The target is a DUF2071 domain-containing protein from Micrococcales, or possibly one domain of it: MDQRWTDAVFLHWRIPAVAAAAFMPPGVVPDEFDGSAWVGLIGFRMQQAGIGRGPAVPFFGDFNEINVRLYSREPDGTRGVVFLSLDADRLAVVLAARAAGIPYVWSHAHFRRGGPGDPSTGYSVRRFQHGATSDFAVVPVLDDIAADPLSIHLTARFGLHSRFRGRTLYIPNTHTAWPLYRAELTVLEDGLISAAGLEVSGPPESVLYSPGVRTQFGRPRVLGA

The starting design is a 63-residue minibinder with two helices: RLTEREEEELRLARREFDEFARSFVDFLERNSGEDAREERRFALRLFLAVRAEFRRFLRDWFR

Predicted structure:
């Protein structure tokens, strides 16, 4: 199954490793960088979603996603992400992913871009029934390519760790390295990080934009099998 | 009791599930040949899983 993730905005904060450890499924630990664990708030557009291997299947269509994620590492050095929540505006996607143990949440999830000559890129979320909200936007700095070790640590992630039926799975998500640019934060009012059970203070330390990548999900692997 | 807004949200959820169900049937019809048997089996498992999750979603909605 081929997917494209486009117009990605990455916001990251430091958190204590012990706070991140509380969310790790058995078999993984927080993947620290520079003496800290990290929490991400990420928005992107999902395009050409399908099911199974090979060509896209018309069950899913395009949607917007905003997620809160942590970073994980297996004893053998395998790196992944641990999602705390993924908000999406297509219920069928939410239900399918939840059946696989992935914490999707059905929401009004919107992408916005500035008018002509305004390269602003942003996302907003309103969960149904009185749920949390989020609103954030950046202006990419398109002549400032981000290739530093922290940016790579936060974005060069090729699978997720999840708990399913009492086991920890690694689910590969193959893609090329993100083309990354630094970005200037222009809007941030977020309730998704606190709704996930974490607290951050001040502005994000890392603010990145990517025009996108093409991705594929692979066959799950059970840890310790 | 549901508010008018909550009733509208529920109608949206039911419409989205119905659209998924129609897409599933359309997929089976377009892929009826022997060479797509594995894809049809996967699609059926996916549909049943989504339907089960939708019934759970509805139960939680009315709490």

The site on the target has three parts: a hydrophobic patch of Val57, Pro58, Phe59 and Phe60; a helical face made of Leu91, Ala92, Leu95, Ala96 and Ala99; and the aromatic pair Trp106 and Phe128. The binder covers the first with Phe20, Ser23, Phe24, Phe27 and Leu46, the second mainly with Glu16, Val50, Glu53 and Phe54, and the third with Glu9, Leu12, Ala13, Phe57 and Trp61.

All structures and binding effects here are computed predictions, not experimental findings. Each design makes substitutions in the best binder so far, called the reference, and is compared with it.

The first design changes glutamate 16 to glutamine and leucine 46 to isoleucine, and is predicted to improve binding. Glu16 packs against target Leu91 and hydrogen-bonds to its backbone. Gln16 keeps both contacts, adds hydrogen bonds to the target's Asp89 backbone and Trp106, and rests against that tryptophan. An amide both donates and accepts hydrogen bonds, which probably suits this spot better than a carboxylate. Ile46 keeps target Phe60 but gives up Phe59. The two effects cannot be separated, and both substitutions carry forward.

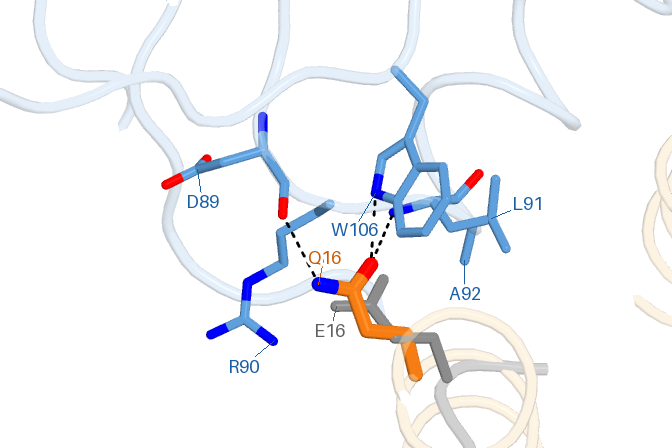
Glutamate 16 (gray) to glutamine (orange), with target Asp89, Leu91 and Trp106 in blue. In every panel, a dashed line is a polar contact in that particular model; the text follows the consensus of the predictions, so the two can differ.

Changing leucine 12 to phenylalanine, alanine 13 to tyrosine and phenylalanine 27 to arginine is predicted to impair binding severely. No reliable bound arrangement emerges. In the reference, Leu12 and Ala13 lie against target Trp106, where two new rings may not fit, and Phe27 gives target Phe59 a nonpolar partner that arginine may replace poorly.

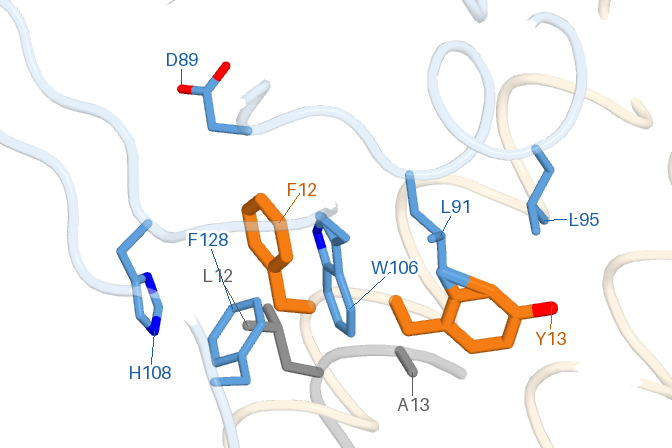
Leucine 12 to phenylalanine and alanine 13 to tyrosine, near target Trp106 and Phe128.

With glutamate 53 to glycine alone, the design outperforms the reference in silico and replaces it. Glu53 lies against target Leu95 and Ala99, whereas Gly53 only grazes Leu95. Glycine usually costs helix stability, so the likely gain is the removal of a charge from a nonpolar face.

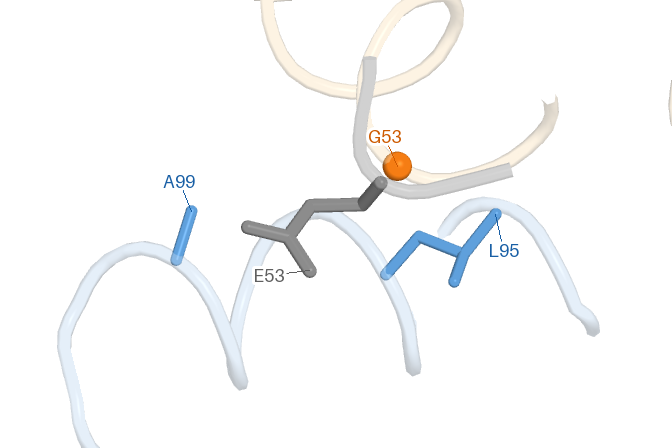
Glutamate 53 to glycine, beside target Leu95 and Ala99.

For aspartate 35 to glutamate, isoleucine 46 to leucine and tryptophan 61 to tyrosine, the predicted effect is negative. Leu46 regains target Phe59, but binder position 35 loses a backbone hydrogen bond to target Arg53. Tyr61 rests on target Gln129 without tryptophan's backbone hydrogen bond to it, and no longer reaches Trp106 or Phe128. Any of the three could contribute.

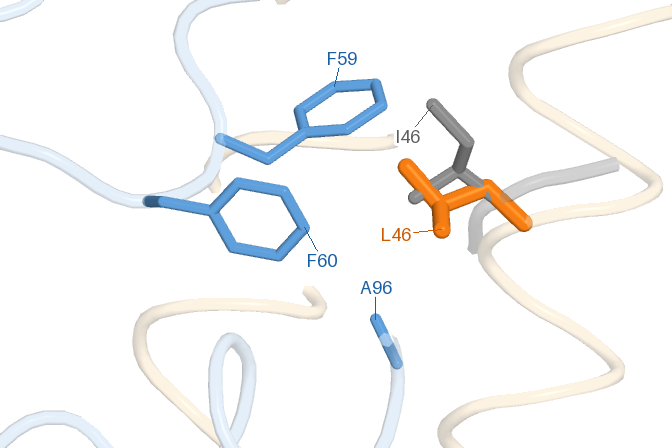
Isoleucine 46 to leucine, with target Phe59, Phe60 and Ala96.

A design with glutamine 16 to arginine, arginine 30 to tryptophan and phenylalanine 54 to leucine underperforms badly in silico. Its placement is uncertain. Arginine may be unable to reproduce the hydrogen bonds of Gln16, and leucine offers target Leu91 and Leu95 less surface than Phe54 does. The original Arg30 only brushes target Pro58.

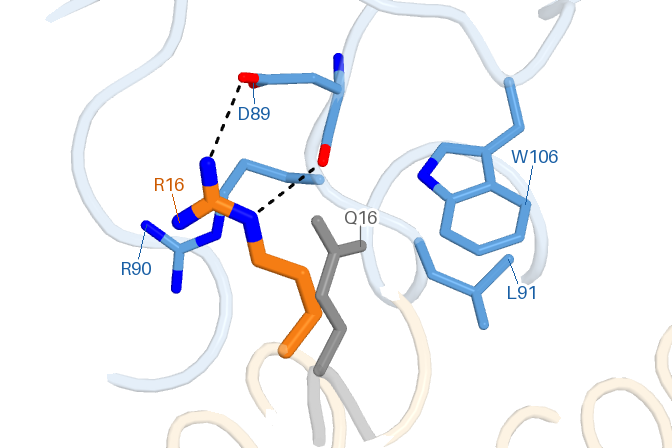
Glutamine 16 to arginine, among target Asp89, Arg90, Leu91 and Trp106.

Together, alanine 13 to lysine and glutamate 39 to aspartate are predicted to diminish binding greatly. Lys13 keeps target Trp106 and also reaches Leu91, while binder Phe54 loses target Leu91 and Leu95, and binder Ser23 loses target Phe59. The long lysine may be wedging the surfaces apart. Binder position 39 trades a faint contact with target Arg53 for packing against Gly52.

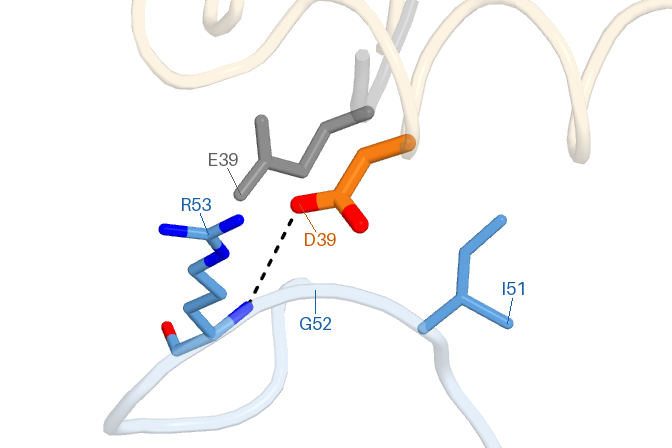
Glutamate 39 to aspartate, near target Ile51, Gly52 and Arg53.

Next come phenylalanine 27 to tyrosine, asparagine 31 to tyrosine and valine 50 to alanine, and the predicted effect is strongly negative. Both tyrosines hydrogen-bond to the target backbone at Ile51, but Tyr27 leaves target Phe59, as does binder Phe20. Ala50 scarcely reaches target Ala92, Leu95 and Ala96, which valine covers, and binder Gln16 loses target Trp106. New hydrogen bonds at the edge apparently cannot repay these central losses.

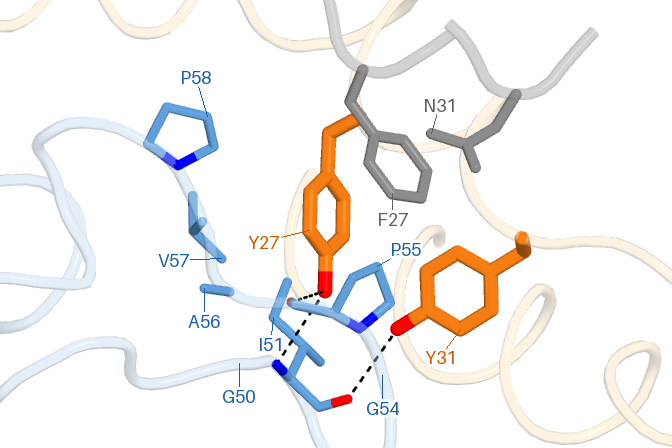
Phenylalanine 27 and asparagine 31 to tyrosine, with target Ile51, Pro55 and Val57.

Glutamate 6 to glutamine with glutamate 39 to aspartate leaves predicted binding about level, and the reference stays. Position 6 has no lasting target contact either way, and position 39 merely skims target Ile51 instead of Arg53. Since Asp39 is tolerated here, Lys13 is the likelier cause of the earlier drop.

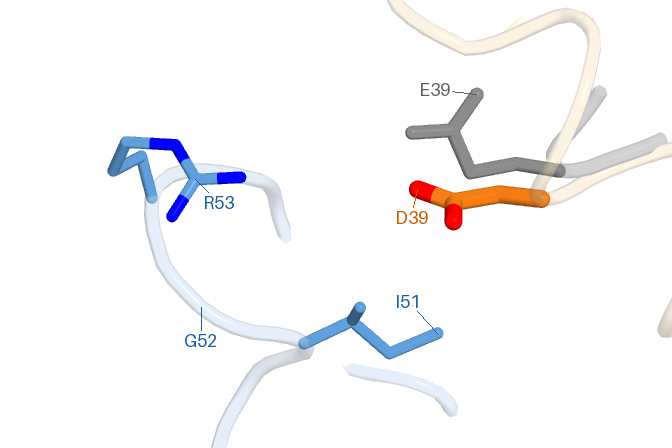
Glutamate 39 to aspartate, alongside target Ile51 and Arg53.

Combining arginine 5 to glutamate, valine 25 to leucine and alanine 49 to valine is predicted to boost binding, and all three enter the reference. The contacts explain little. Arg5 leans on target Gln129, while Glu5 just brushes His130; Val49 gains a slight touch on target Ala99; position 25 stays off the interface. Relief of repulsion from target Arg126, close to Arg5 in the starting design, is one possibility.

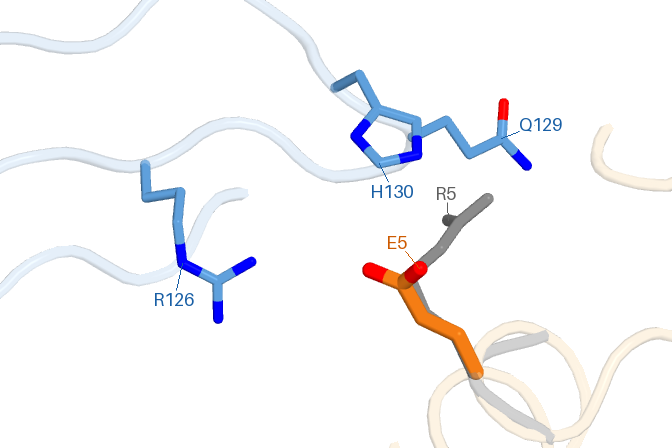
Arginine 5 to glutamate, near target Arg126, Gln129 and His130.

Serine 23 to glycine makes no clear difference in silico and is not kept. Serine's packing against target Phe59 fades to a light touch, suggesting that this side chain contributes little.

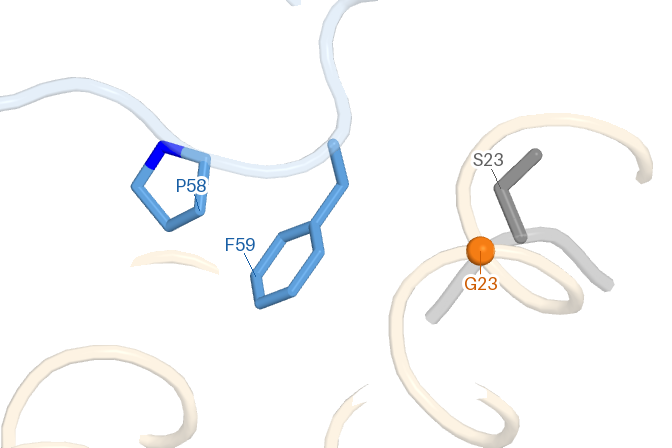
Serine 23 to glycine, beside target Pro58 and Phe59.

Pairing serine 23 to glycine with phenylalanine 24 to tyrosine is predicted to impair binding sharply. No dependable complex is obtained. Because Gly23 alone is neutral, suspicion falls on Tyr24. Phe24 sits against target Phe59, and an added hydroxyl may lack room or a hydrogen-bond partner there.

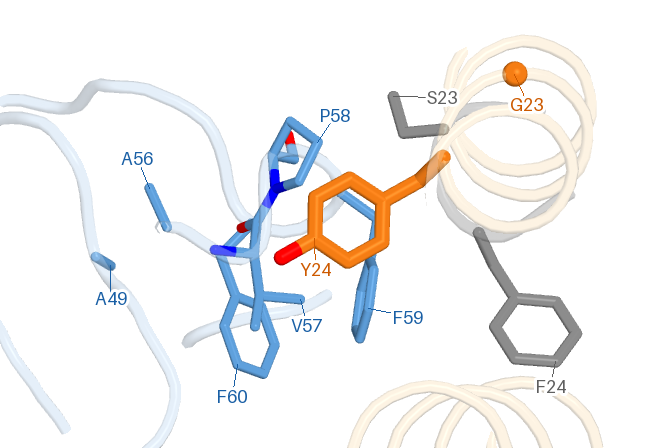
Phenylalanine 24 to tyrosine and serine 23 to glycine, laid onto the reference pose near target Val57, Pro58 and Phe59.

When phenylalanine 24 to tyrosine comes with phenylalanine 54 to tyrosine, the design underperforms by a wide margin in silico. It too cannot be placed with confidence. Both original rings face nonpolar target residues, Phe59 for one and Leu91 and Leu95 for the other. Tyr24 could account for the result, so the effect of Tyr54 remains unknown.

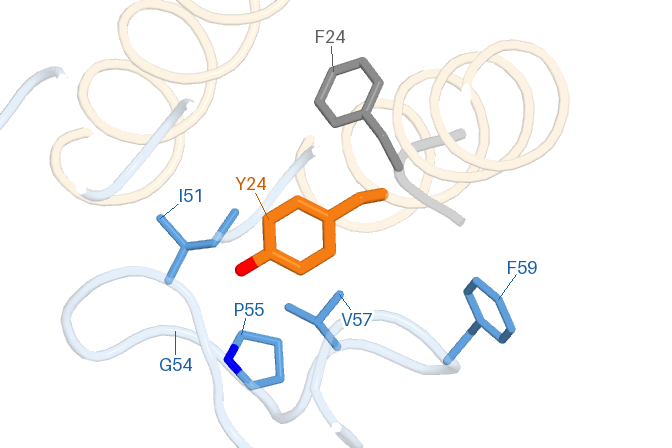
Phenylalanine 24 to tyrosine, with target Ile51, Val57 and Phe59.

The predicted effect of threonine 3 to serine plus serine 23 to glycine is neutral, and neither is retained. Position 3 holds no stable contact with the target, and Gly23 again loosens the contact with target Phe59 at no evident cost.

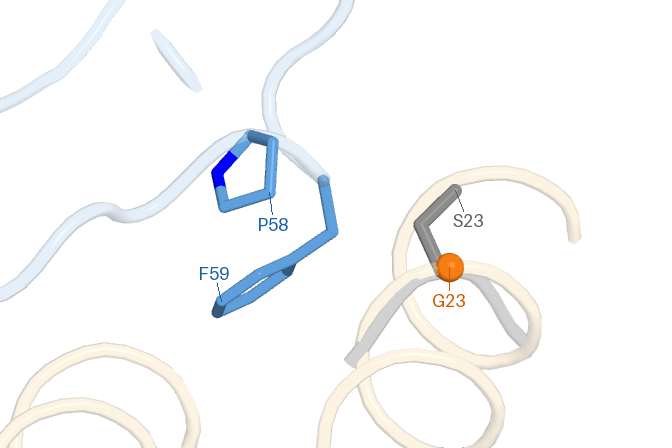
Serine 23 to glycine, next to target Pro58 and Phe59.

A design carrying arginine 1 to glycine, aspartate 18 to asparagine and aspartate 26 to arginine roughly matches the reference in silico without replacing it. None of these positions engages the target before or after, which probably explains why their charges can change.

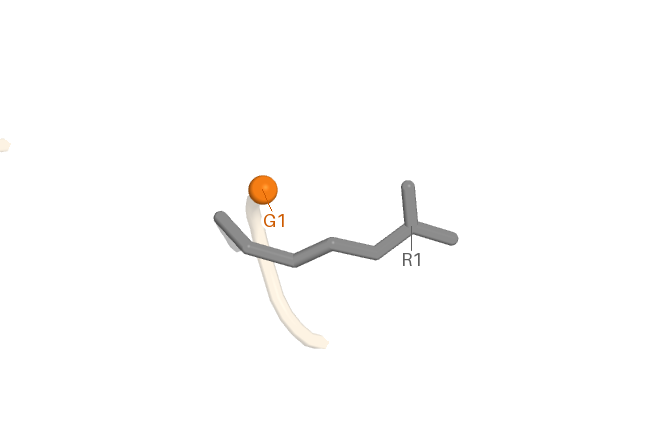
Arginine 1 to glycine, with no target residue close enough to draw.

Valine 50 to phenylalanine is predicted to diminish binding steeply. The ring keeps target Ala92 and Leu95 but loses Ala96. Binder Phe20 and Ile46 also part from target Phe60, and binder Gln16 stops packing against target Leu91. Small alanines let helices approach closely, and a bulky ring probably props them apart.

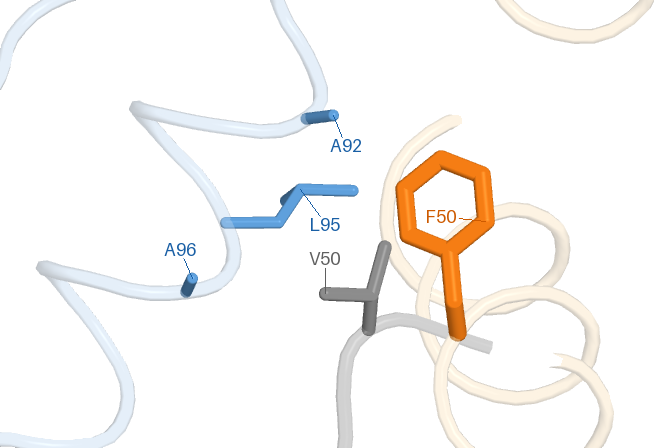
Valine 50 to phenylalanine, facing target Ala92, Leu95 and Ala96.

On its own, tryptophan 61 to tyrosine leaves predicted binding essentially unchanged, so Trp61 stays. Tyrosine gives up target Trp106 and Phe128 and hardly meets Gln129, but binder Glu9 now contacts Trp106 and hydrogen-bonds to Gln129, perhaps compensating. The earlier decline involving Tyr61 may therefore owe more to Glu35 or Leu46, though the reference has since changed.

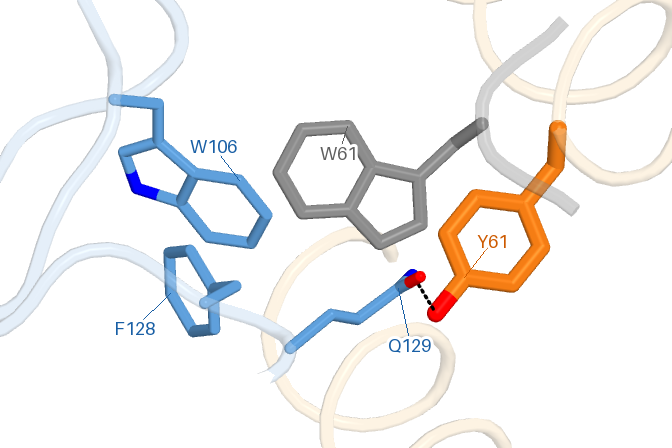
Tryptophan 61 to tyrosine, with target Trp106, Phe128 and Gln129.

For phenylalanine 24 to tyrosine with tryptophan 61 to phenylalanine, the predicted effect is heavily negative. There is no trustworthy pose from which to read contacts. Position 61 has tolerated a smaller ring, whereas every design with Tyr24 fares poorly, again implicating the hydroxyl near target Phe59.

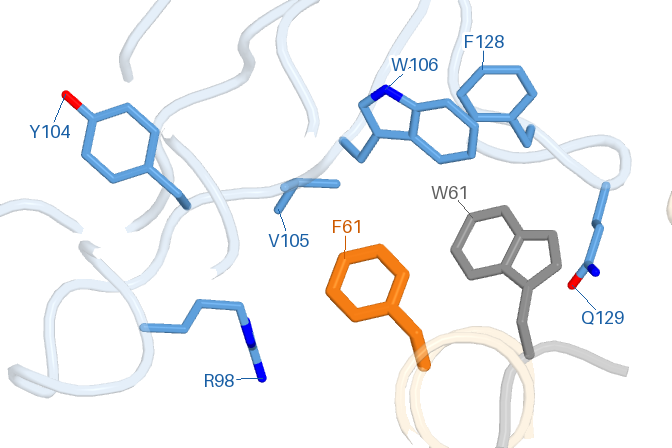
Tryptophan 61 to phenylalanine, laid onto the reference pose near target Trp106, Phe128 and Gln129.

Changing glutamate 5 to tyrosine, glutamine 16 to valine and alanine 43 to methionine is predicted to impair binding greatly. The bound arrangement is unresolved. Valine cannot make the side-chain hydrogen bonds of Gln16, and methionine may crowd target Phe59, against which Ala43 fits. Glu5 only skims target His130, but a role for Tyr5 cannot be excluded.

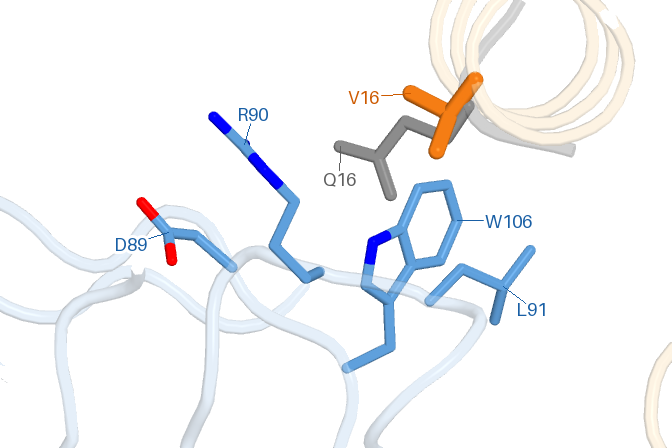
Glutamine 16 to valine, laid onto the reference pose near target Asp89, Leu91 and Trp106.

The best design overall carries Glu5, Gln16, Leu25, Ile46, Val49 and Gly53, and far outperforms the start in silico: RLTEEEEEELRLARRQFDEFARSFLDFLERNSGEDAREERRFALRIFLVVRAGFRRFLRDWFR

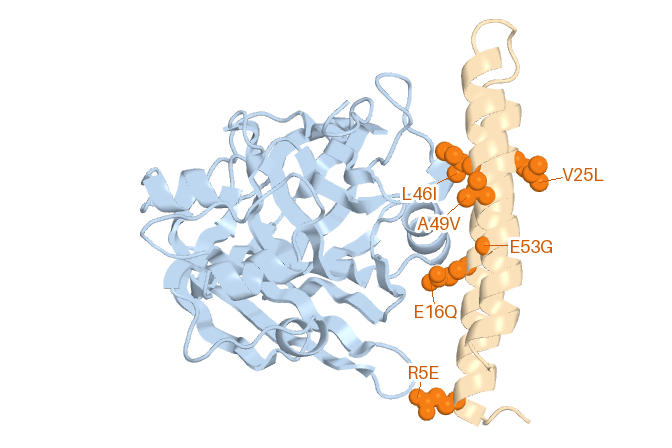
The final complex, with the target pale blue, the binder pale orange and side chains that differ from the start as orange spheres.

Against this target, the predictions favor a closely fitted nonpolar face with a polar anchor. Binder Phe20, Phe24, Phe27, Ala43 and Ile46 cover the patch around target Phe59 and Phe60. A medium-sized Val50 and an aromatic Phe54 meet the target's helical face, where glycine is preferred to glutamate at binder position 53. Binder Leu12, a small Ala13, Phe57 and Trp61 surround target Trp106, although tyrosine also serves at position 61. The anchor is the amide of binder Gln16, which hydrogen-bonds to target Trp106 and the backbone of Asp89 and Leu91.

The predictions argue against a bulky ring at binder position 50 and a hydroxyl on the ring at 24. Less certainly, since the substitutions come in groups, they also disfavor large side chains at 13, arginine or valine at 16, and trading central packing for hydrogen bonds at the edge.